The target was an antibiotic biosynthesis monooxygenase from Cupriavidus.

Target sequence: MLAVVAQIKVKPGAEAEFEKVAAELVAASRQEKGCLEYTLWRTAETGLYAFTEKYRDADAVDAHRKSEHFRSIGKAMGAFMDGPPNVLRLSAI

Starting nanobody, numbered sequentially: QVQLVESGGGLVQAGGSLRLSCAASGSNVRLDSMGWYRQAPGKQRELVAVIIELGRIIYADSVEGRSTISSDNAKNTVYLQLSSLKPEDTAVYYCNAVRYIDEDELVTPDYWGQGTQVTVSS

Co-folded model of the target and the binder:
């Protein structure tokens, strides 16, 4: 079982639009057979968000990253991001 | 390297219209989105509108129904048509462009114009 934690800083003034687009990604990702969890979180810092994601295996992670919804919605989210995301890739103990 | 040049700002009376332009020039770099932000004196910067390479358009709620974003790919130019202008629309309007480099290099360098002043008199 594999997980991802991605922290994303959003441009000031784009938070509401980012949340709408990111919710589309959450909904589509939850339909992937190998995706066990996909959740968007607000942090206490305005404009700082996190995704938490769980996958059955490496093939499921690869399927997610190659999906049309990840590529398409990712470009939309990228318009609102303030710098690169901070990504942790995790294996279960 | 990409350079963004805004134009079309100025002084207009309430109820009036302006068309802002942002021309992108520079190296042969693919841009995935172009759009507009604004900042009024003493306020936070806010999104106005963005057009994404796949043709998706997103408007901020504060300008819904009073702005239209469009592009001319032949001129590498994006336009923002502002209508029914109110004094609260007074701000510096900034062009923004984002280059998506692929998911393996999750670096998305932003480009910003110098801004164009829009002033709406009552």

All structures and binding effects here were computed, and would need confirming by experiment.

## Design 1: Ser33Arg

With Ser33Arg, the nanobody was predicted to grip the target far worse than the starting sequence, which remained the baseline. Ser33, in CDR1, had only grazed target Ala79, and with arginine no reliable binding arrangement emerged. A long, charged side chain probably fitted poorly against this helical surface.

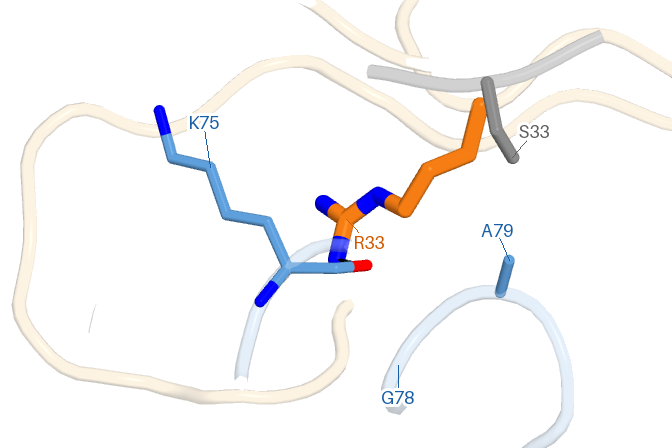
Ser33Arg beside target Lys75, Gly78 and Ala79, with the old side chain gray, the new one orange and target residues blue. The close-ups each come from a single predicted structure, whose polar contacts are dashed; the description keeps to bonds found in a majority of the models.

## Design 2: Ile52Leu and Asp110Ser

With Ile52Leu and Asp110Ser, the binder appeared in the model to bind more tightly, and became the baseline. In CDR2, Leu52 kept isoleucine's contact with target Ala76 but left Lys75, which gained a salt bridge to binder Glu103. In CDR3, Ser110 gave up a salt bridge to target Lys11 but removed a negative charge near target Asp82. Relieving that repulsion may have helped, though neither swap was tested alone.

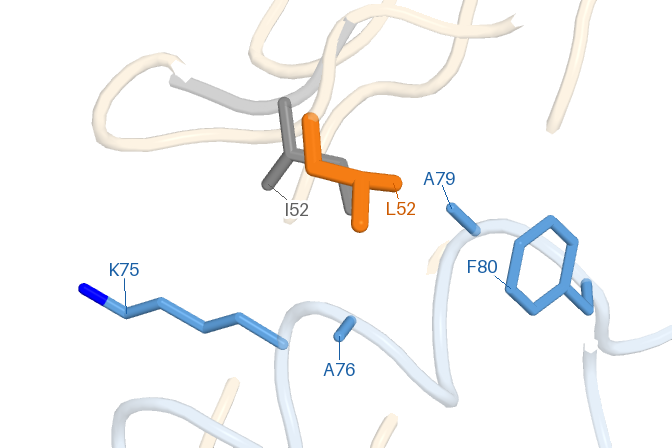
Ile52Leu with target Lys75, Ala76, Ala79 and Phe80.

## Design 3: Val98Leu and Tyr100Gln

Val98Leu with Tyr100Gln was expected to compromise binding severely, and both were dropped. In CDR3, Val98 had rested against target Ala79, while Tyr100 lay against target Lys75 and hydrogen-bonded to its backbone. The variant could not be docked convincingly, leaving each swap's role unclear.

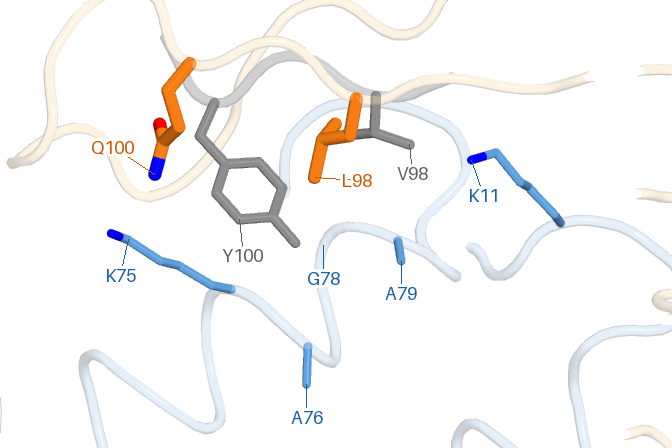
Val98Leu and Tyr100Gln with target Lys75, Gly78 and Ala79.

## Design 4: Arg56Gln

Relative to the baseline, Arg56Gln lowered predicted affinity and was discarded. Arg56, in CDR2, had formed a salt bridge with Glu24 on a target helix. The shorter, neutral glutamine made no lasting contact, and a new one between binder Asn96 and target Lys11 evidently did not compensate.

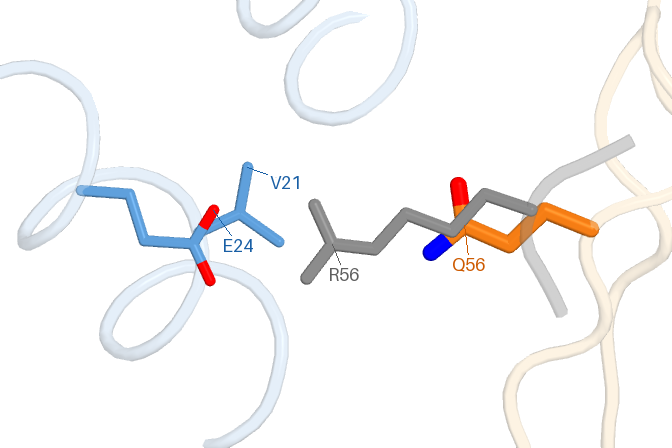
Arg56Gln with target Val21 and Glu24.

## Design 5: Arg56Lys, Ile58Thr and Val98Trp

The Arg56Lys, Ile58Thr and Val98Trp variant performed far worse than the baseline in the calculations and was set aside. Its placement on the target was uncertain. Lysine retained the charge that had paired with target Glu24, but threonine made a CDR2 contact with target Glu17 and Phe80 more polar, and tryptophan added bulk where valine had met target Ala79. Any of these could have contributed.

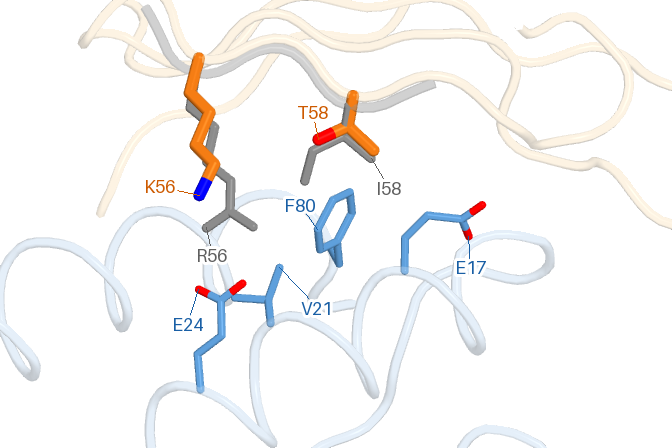
Ile58Thr and Arg56Lys, laid onto the earlier design's pose, with target Glu17, Val21, Glu24 and Phe80.

## Design 6: Ser33Asp, Arg56Lys and Asp104Asn

With Ser33Asp, Arg56Lys and Asp104Asn, the modelled grip was much weaker, so the baseline stood. The original residues had reached target Ala79, Glu24 and, through a backbone hydrogen bond from CDR3, Arg65. No dependable complex emerged. Lys56 had now featured twice in such a result, but never alone.

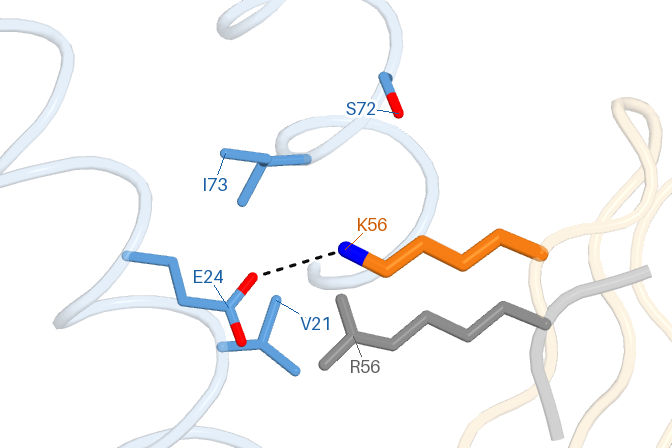
Arg56Lys with target Val21, Glu24, Ser72 and Ile73.

## Design 7: Ile58Met and Val107Ile

With Ile58Met and Val107Ile, the binder was computed to bind more tightly, and both were carried forward. Met58 kept the contacts with target Glu17 and Phe80 and extended to Lys20 and Val21, while binder Leu52 also reached target Phe80. Position 107, in CDR3, stayed clear of the target. Methionine's flexible, nonpolar reach was the likelier cause, though it was not isolated.

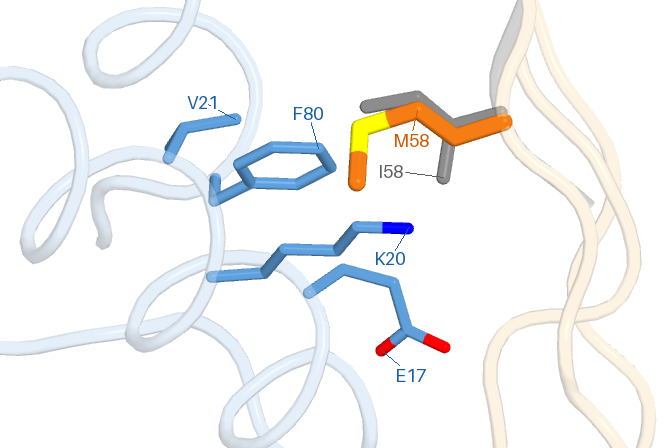
Ile58Met with target Glu17, Lys20, Val21 and Phe80.

## Design 8: Ser33Thr, Tyr100Lys and Leu106Lys

Making Ser33Thr, Tyr100Lys and Leu106Lys was predicted to impair binding greatly, and none was kept. Thr33 settled against target Ala79, but Lys100 lost tyrosine's hold on target Lys75, Gly78 and Ala79. In CDR3, Lys106 left target Met81 and Pro85 and only brushed Pro84. Lysine plausibly suited neither site, one being positively charged and the other nonpolar.

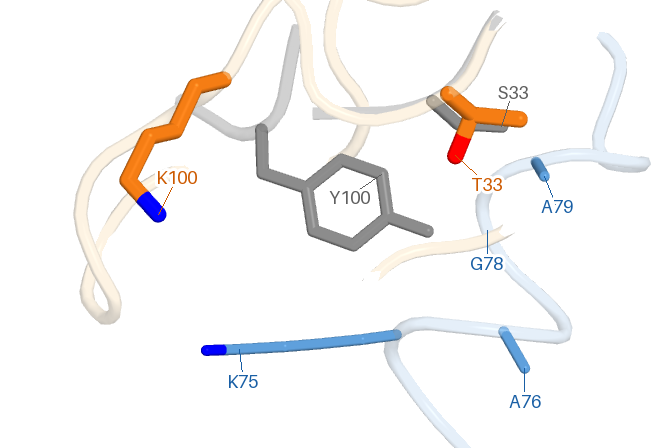
Tyr100Lys and Ser33Thr with target Lys75, Ala76, Gly78 and Ala79.

## Design 9: Leu52Glu, Leu54Phe and Leu106Tyr

Together, Leu52Glu, Leu54Phe and Leu106Tyr sharply lowered computed affinity, leaving the baseline unchanged. Leu52 had contacted target Ala76 and Phe80, Leu54 target Ser72, and Leu106 target Met81 and Pro85. The model found no trustworthy fit. A charge against the nonpolar Ala76 and Phe80 was one likely cost, but the aromatic swaps could not be judged separately.

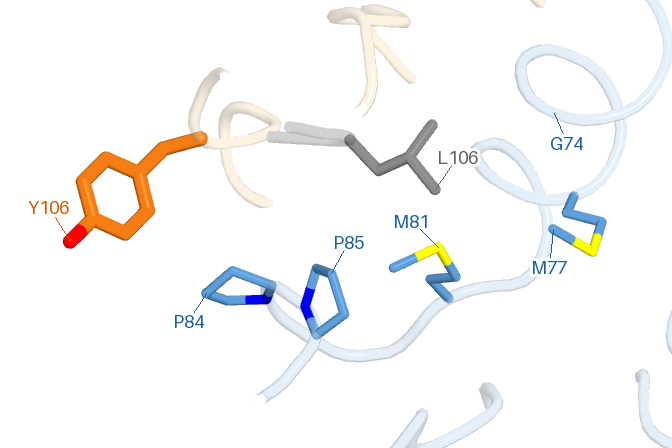
Leu106Tyr, laid onto the earlier design's pose, with target Gly74, Met77, Met81, Pro84 and Pro85.

## Design 10: Val98Arg and Asp104Gly

The Val98Arg and Asp104Gly variant fared far worse than the baseline in the predictions and was dropped. Arg98 kept target Ala79, added Gly78 and hydrogen-bonded to the Lys75 backbone, but binder Tyr100 lost its contacts with Lys75 and Gly78. Gly104 lost the hydrogen bond to target Arg65. Arginine may have gained its contacts by displacing a neighbor.

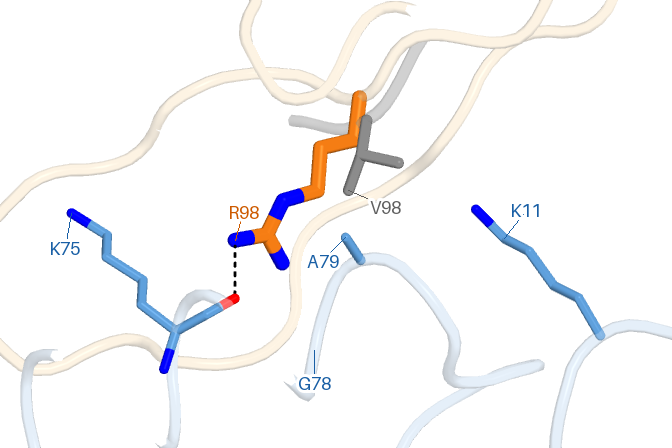
Val98Arg with target Lys11, Lys75, Gly78 and Ala79.

## Design 11: Glu53Pro, Tyr100Met and Asp104Glu

With Glu53Pro, Tyr100Met and Asp104Glu, the binder was predicted to grip better, and became the baseline. Pro53, in CDR2, and Met100 both lay against target Lys75, although glutamate's salt bridge and tyrosine's hydrogen bonds were gone. Glu104 exchanged the hydrogen bond to target Arg65 for a salt bridge with Arg71, which binder Glu103 also engaged. Binder Leu106 picked up target Phe70 and Gly74. These gains perhaps outweighed the losses, but no single swap could be credited.

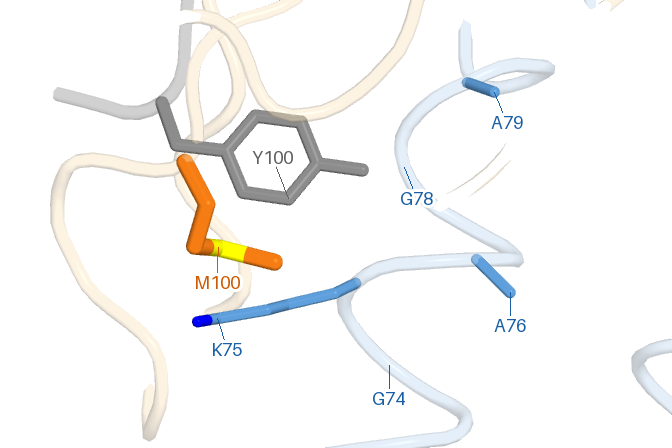
Tyr100Met with target Gly74, Lys75, Ala76, Gly78 and Ala79.

## Design 12: Val98Leu

With Val98Leu alone, the binder appeared far less tightly bound in the model, and valine was retained. Leucine still met target Ala79. Despite some gains elsewhere, however, CDR3 lost the salt bridges from Glu103 to target Arg71 and from Glu105 to target Arg89, along with Leu106's contact with target Phe70. One extra carbon may have been enough to shift the loop, consistent with the results for every larger residue tried here.

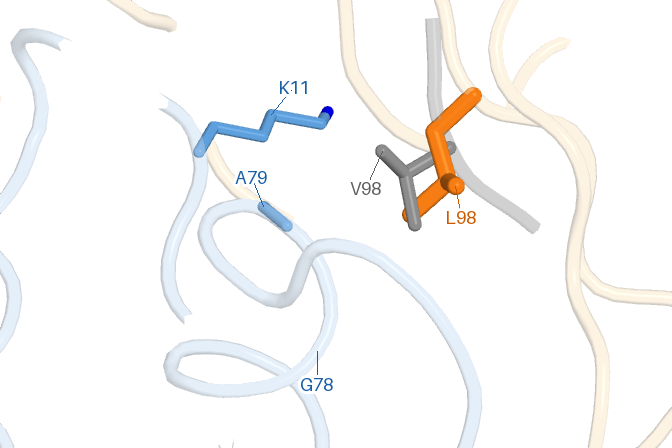
Val98Leu with target Lys11, Gly78 and Ala79.

## Design 13: Leu52Phe, Arg56His and Glu105Asp

Leu52Phe, Arg56His and Glu105Asp were expected to compromise binding badly, and the baseline stayed. No credible docked structure resulted. Phenylalanine added bulk by target Ala76 and Phe80, histidine offered little charge for target Glu24, and aspartate shortened the side chain that had bridged target Arg65 and Arg89. Their effects could not be separated.

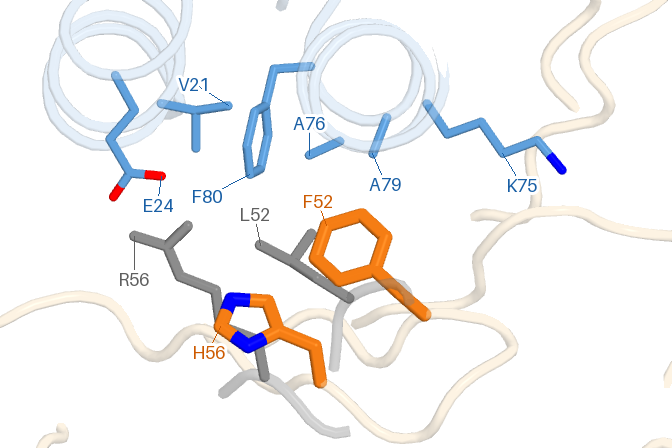
Leu52Phe and Arg56His with target Val21, Glu24, Ala76 and Phe80.

## Design 14: Pro109Arg

Pro109Arg raised predicted affinity above the baseline and was carried forward. Neither proline nor arginine made a persistent target contact from this CDR3 position, so the contacts did not explain the gain. Removing proline's backbone constraint might have helped the loop settle.

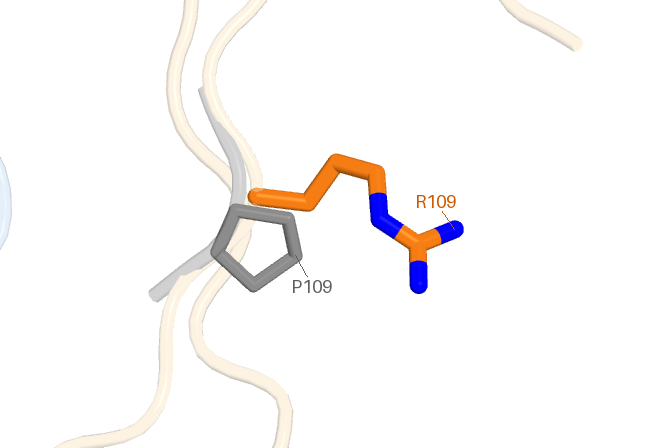
Pro109Arg, with no target residue close enough to be drawn.

## Design 15: Ser33Leu and Leu54Ile

The Ser33Leu and Leu54Ile variant performed worse than the baseline in the model and was discarded. Leu33 pressed against target Ala79, while Ile54 lost a marginal contact with target Ser72. Binder Asp32 gained a salt bridge to target Lys75, but binder Val98 left Ala79 and Met58 left target Phe80. Leu33 may have crowded out more useful contacts.

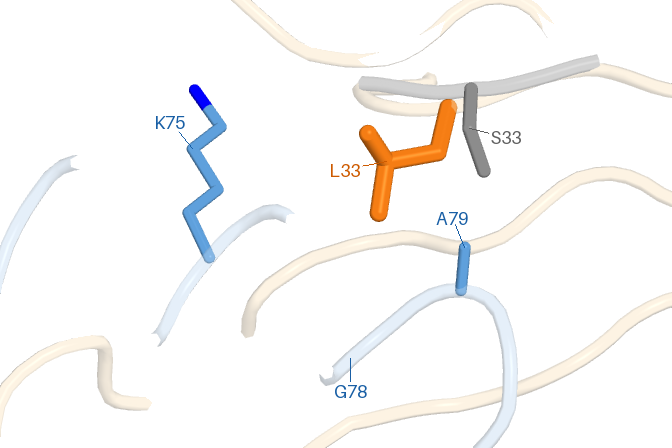
Ser33Leu with target Lys75, Gly78 and Ala79.

## Design 16: Thr108Ile

With Thr108Ile, the predicted grip was about the same, and the baseline kept threonine. Both side chains lay against target Gly78, while neighboring binder Leu106 lost target Met81 in the variant. The hydroxyl at this CDR3 position seemed dispensable, but a more nonpolar residue brought no clear benefit.

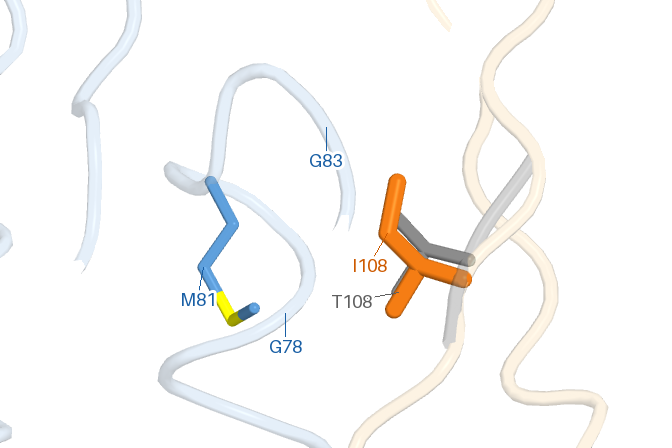
Thr108Ile with target Gly78, Met81 and Gly83.

## Design 17: Pro53Thr, Glu104Trp and Leu106Trp

With Pro53Thr, Glu104Trp and Leu106Trp, the binder was computed to bind about as tightly, so the baseline stood. Thr53 kept the contact with target Lys75. Glu104 had by now rested against target Lys66, and Trp104 kept that contact and added Arg65. Trp106 retained leucine's partners and also reached target Ile8, Leu25 and Met77. The site evidently had room for a large ring, yet broader contact brought no net gain in this combination.

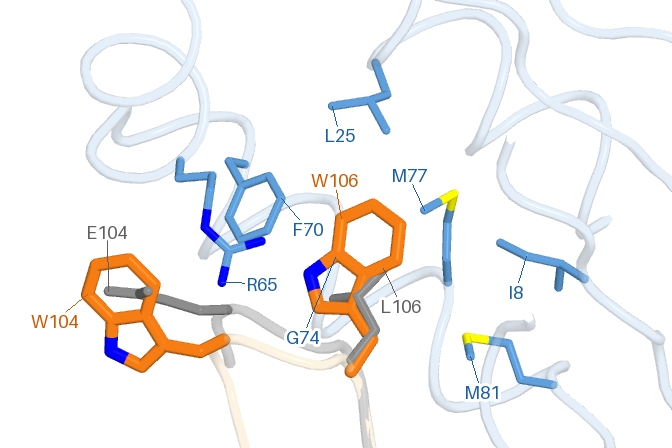
Leu106Trp and Glu104Trp with target Ile8, Leu25, Arg65, Phe70, Met77 and Met81.

## The final design

Design 14 was the best overall, predicted to bind far better than the start, with a confidently modelled interface. It carried Ile52Leu, Glu53Pro, Ile58Met, Tyr100Met, Asp104Glu, Val107Ile, Pro109Arg and Asp110Ser.

Final sequence: QVQLVESGGGLVQAGGSLRLSCAASGSNVRLDSMGWYRQAPGKQRELVAVILPLGRIMYADSVEGRSTISSDNAKNTVYLQLSSLKPEDTAVYYCNAVRMIDEEELITRSYWGQGTQVTVSS

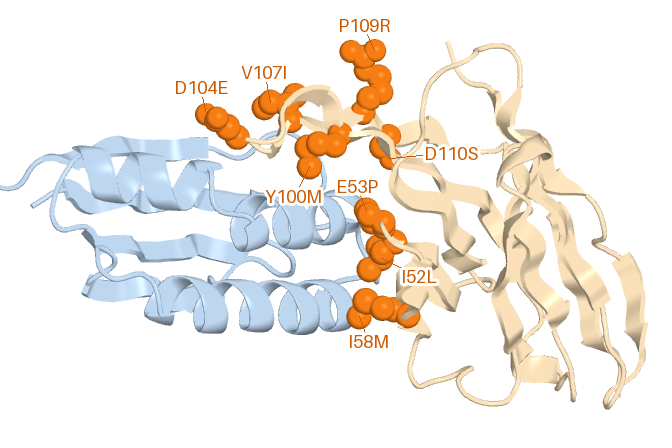
The final complex, with the target pale blue, the binder pale orange and side chains that differ from the start as orange spheres.

The predictions favored moderately sized nonpolar side chains against the target's helices: binder Val50, Leu52 and Met58 around target Phe80, Val98 against Ala79, and Pro53 and Met100 along Lys75. Binder position 106 suited a nonpolar residue, leucine or tryptophan, facing target Phe70 and Met81.

Around this core, the favored design paired charges: binder Arg56 with target Glu24, Glu103 with Lys75, and Glu105 with Arg65 and Arg89. Framework Tyr37 and Trp112 met target Lys11, as did the neutral Ser110, and binder Leu47 made a backbone hydrogen bond with target Gly13. Arginine was preferred to proline at 109, for reasons that remained unclear.

In the binder, the predictions argued most clearly against enlarging Val98, placing arginine at 33 or neutralizing Arg56. Other replacements for Ser33, and charged residues at 52, 100 or 106, also fared poorly, though only in combinations. Additional contacts were not enough in themselves, especially when established ones were lost.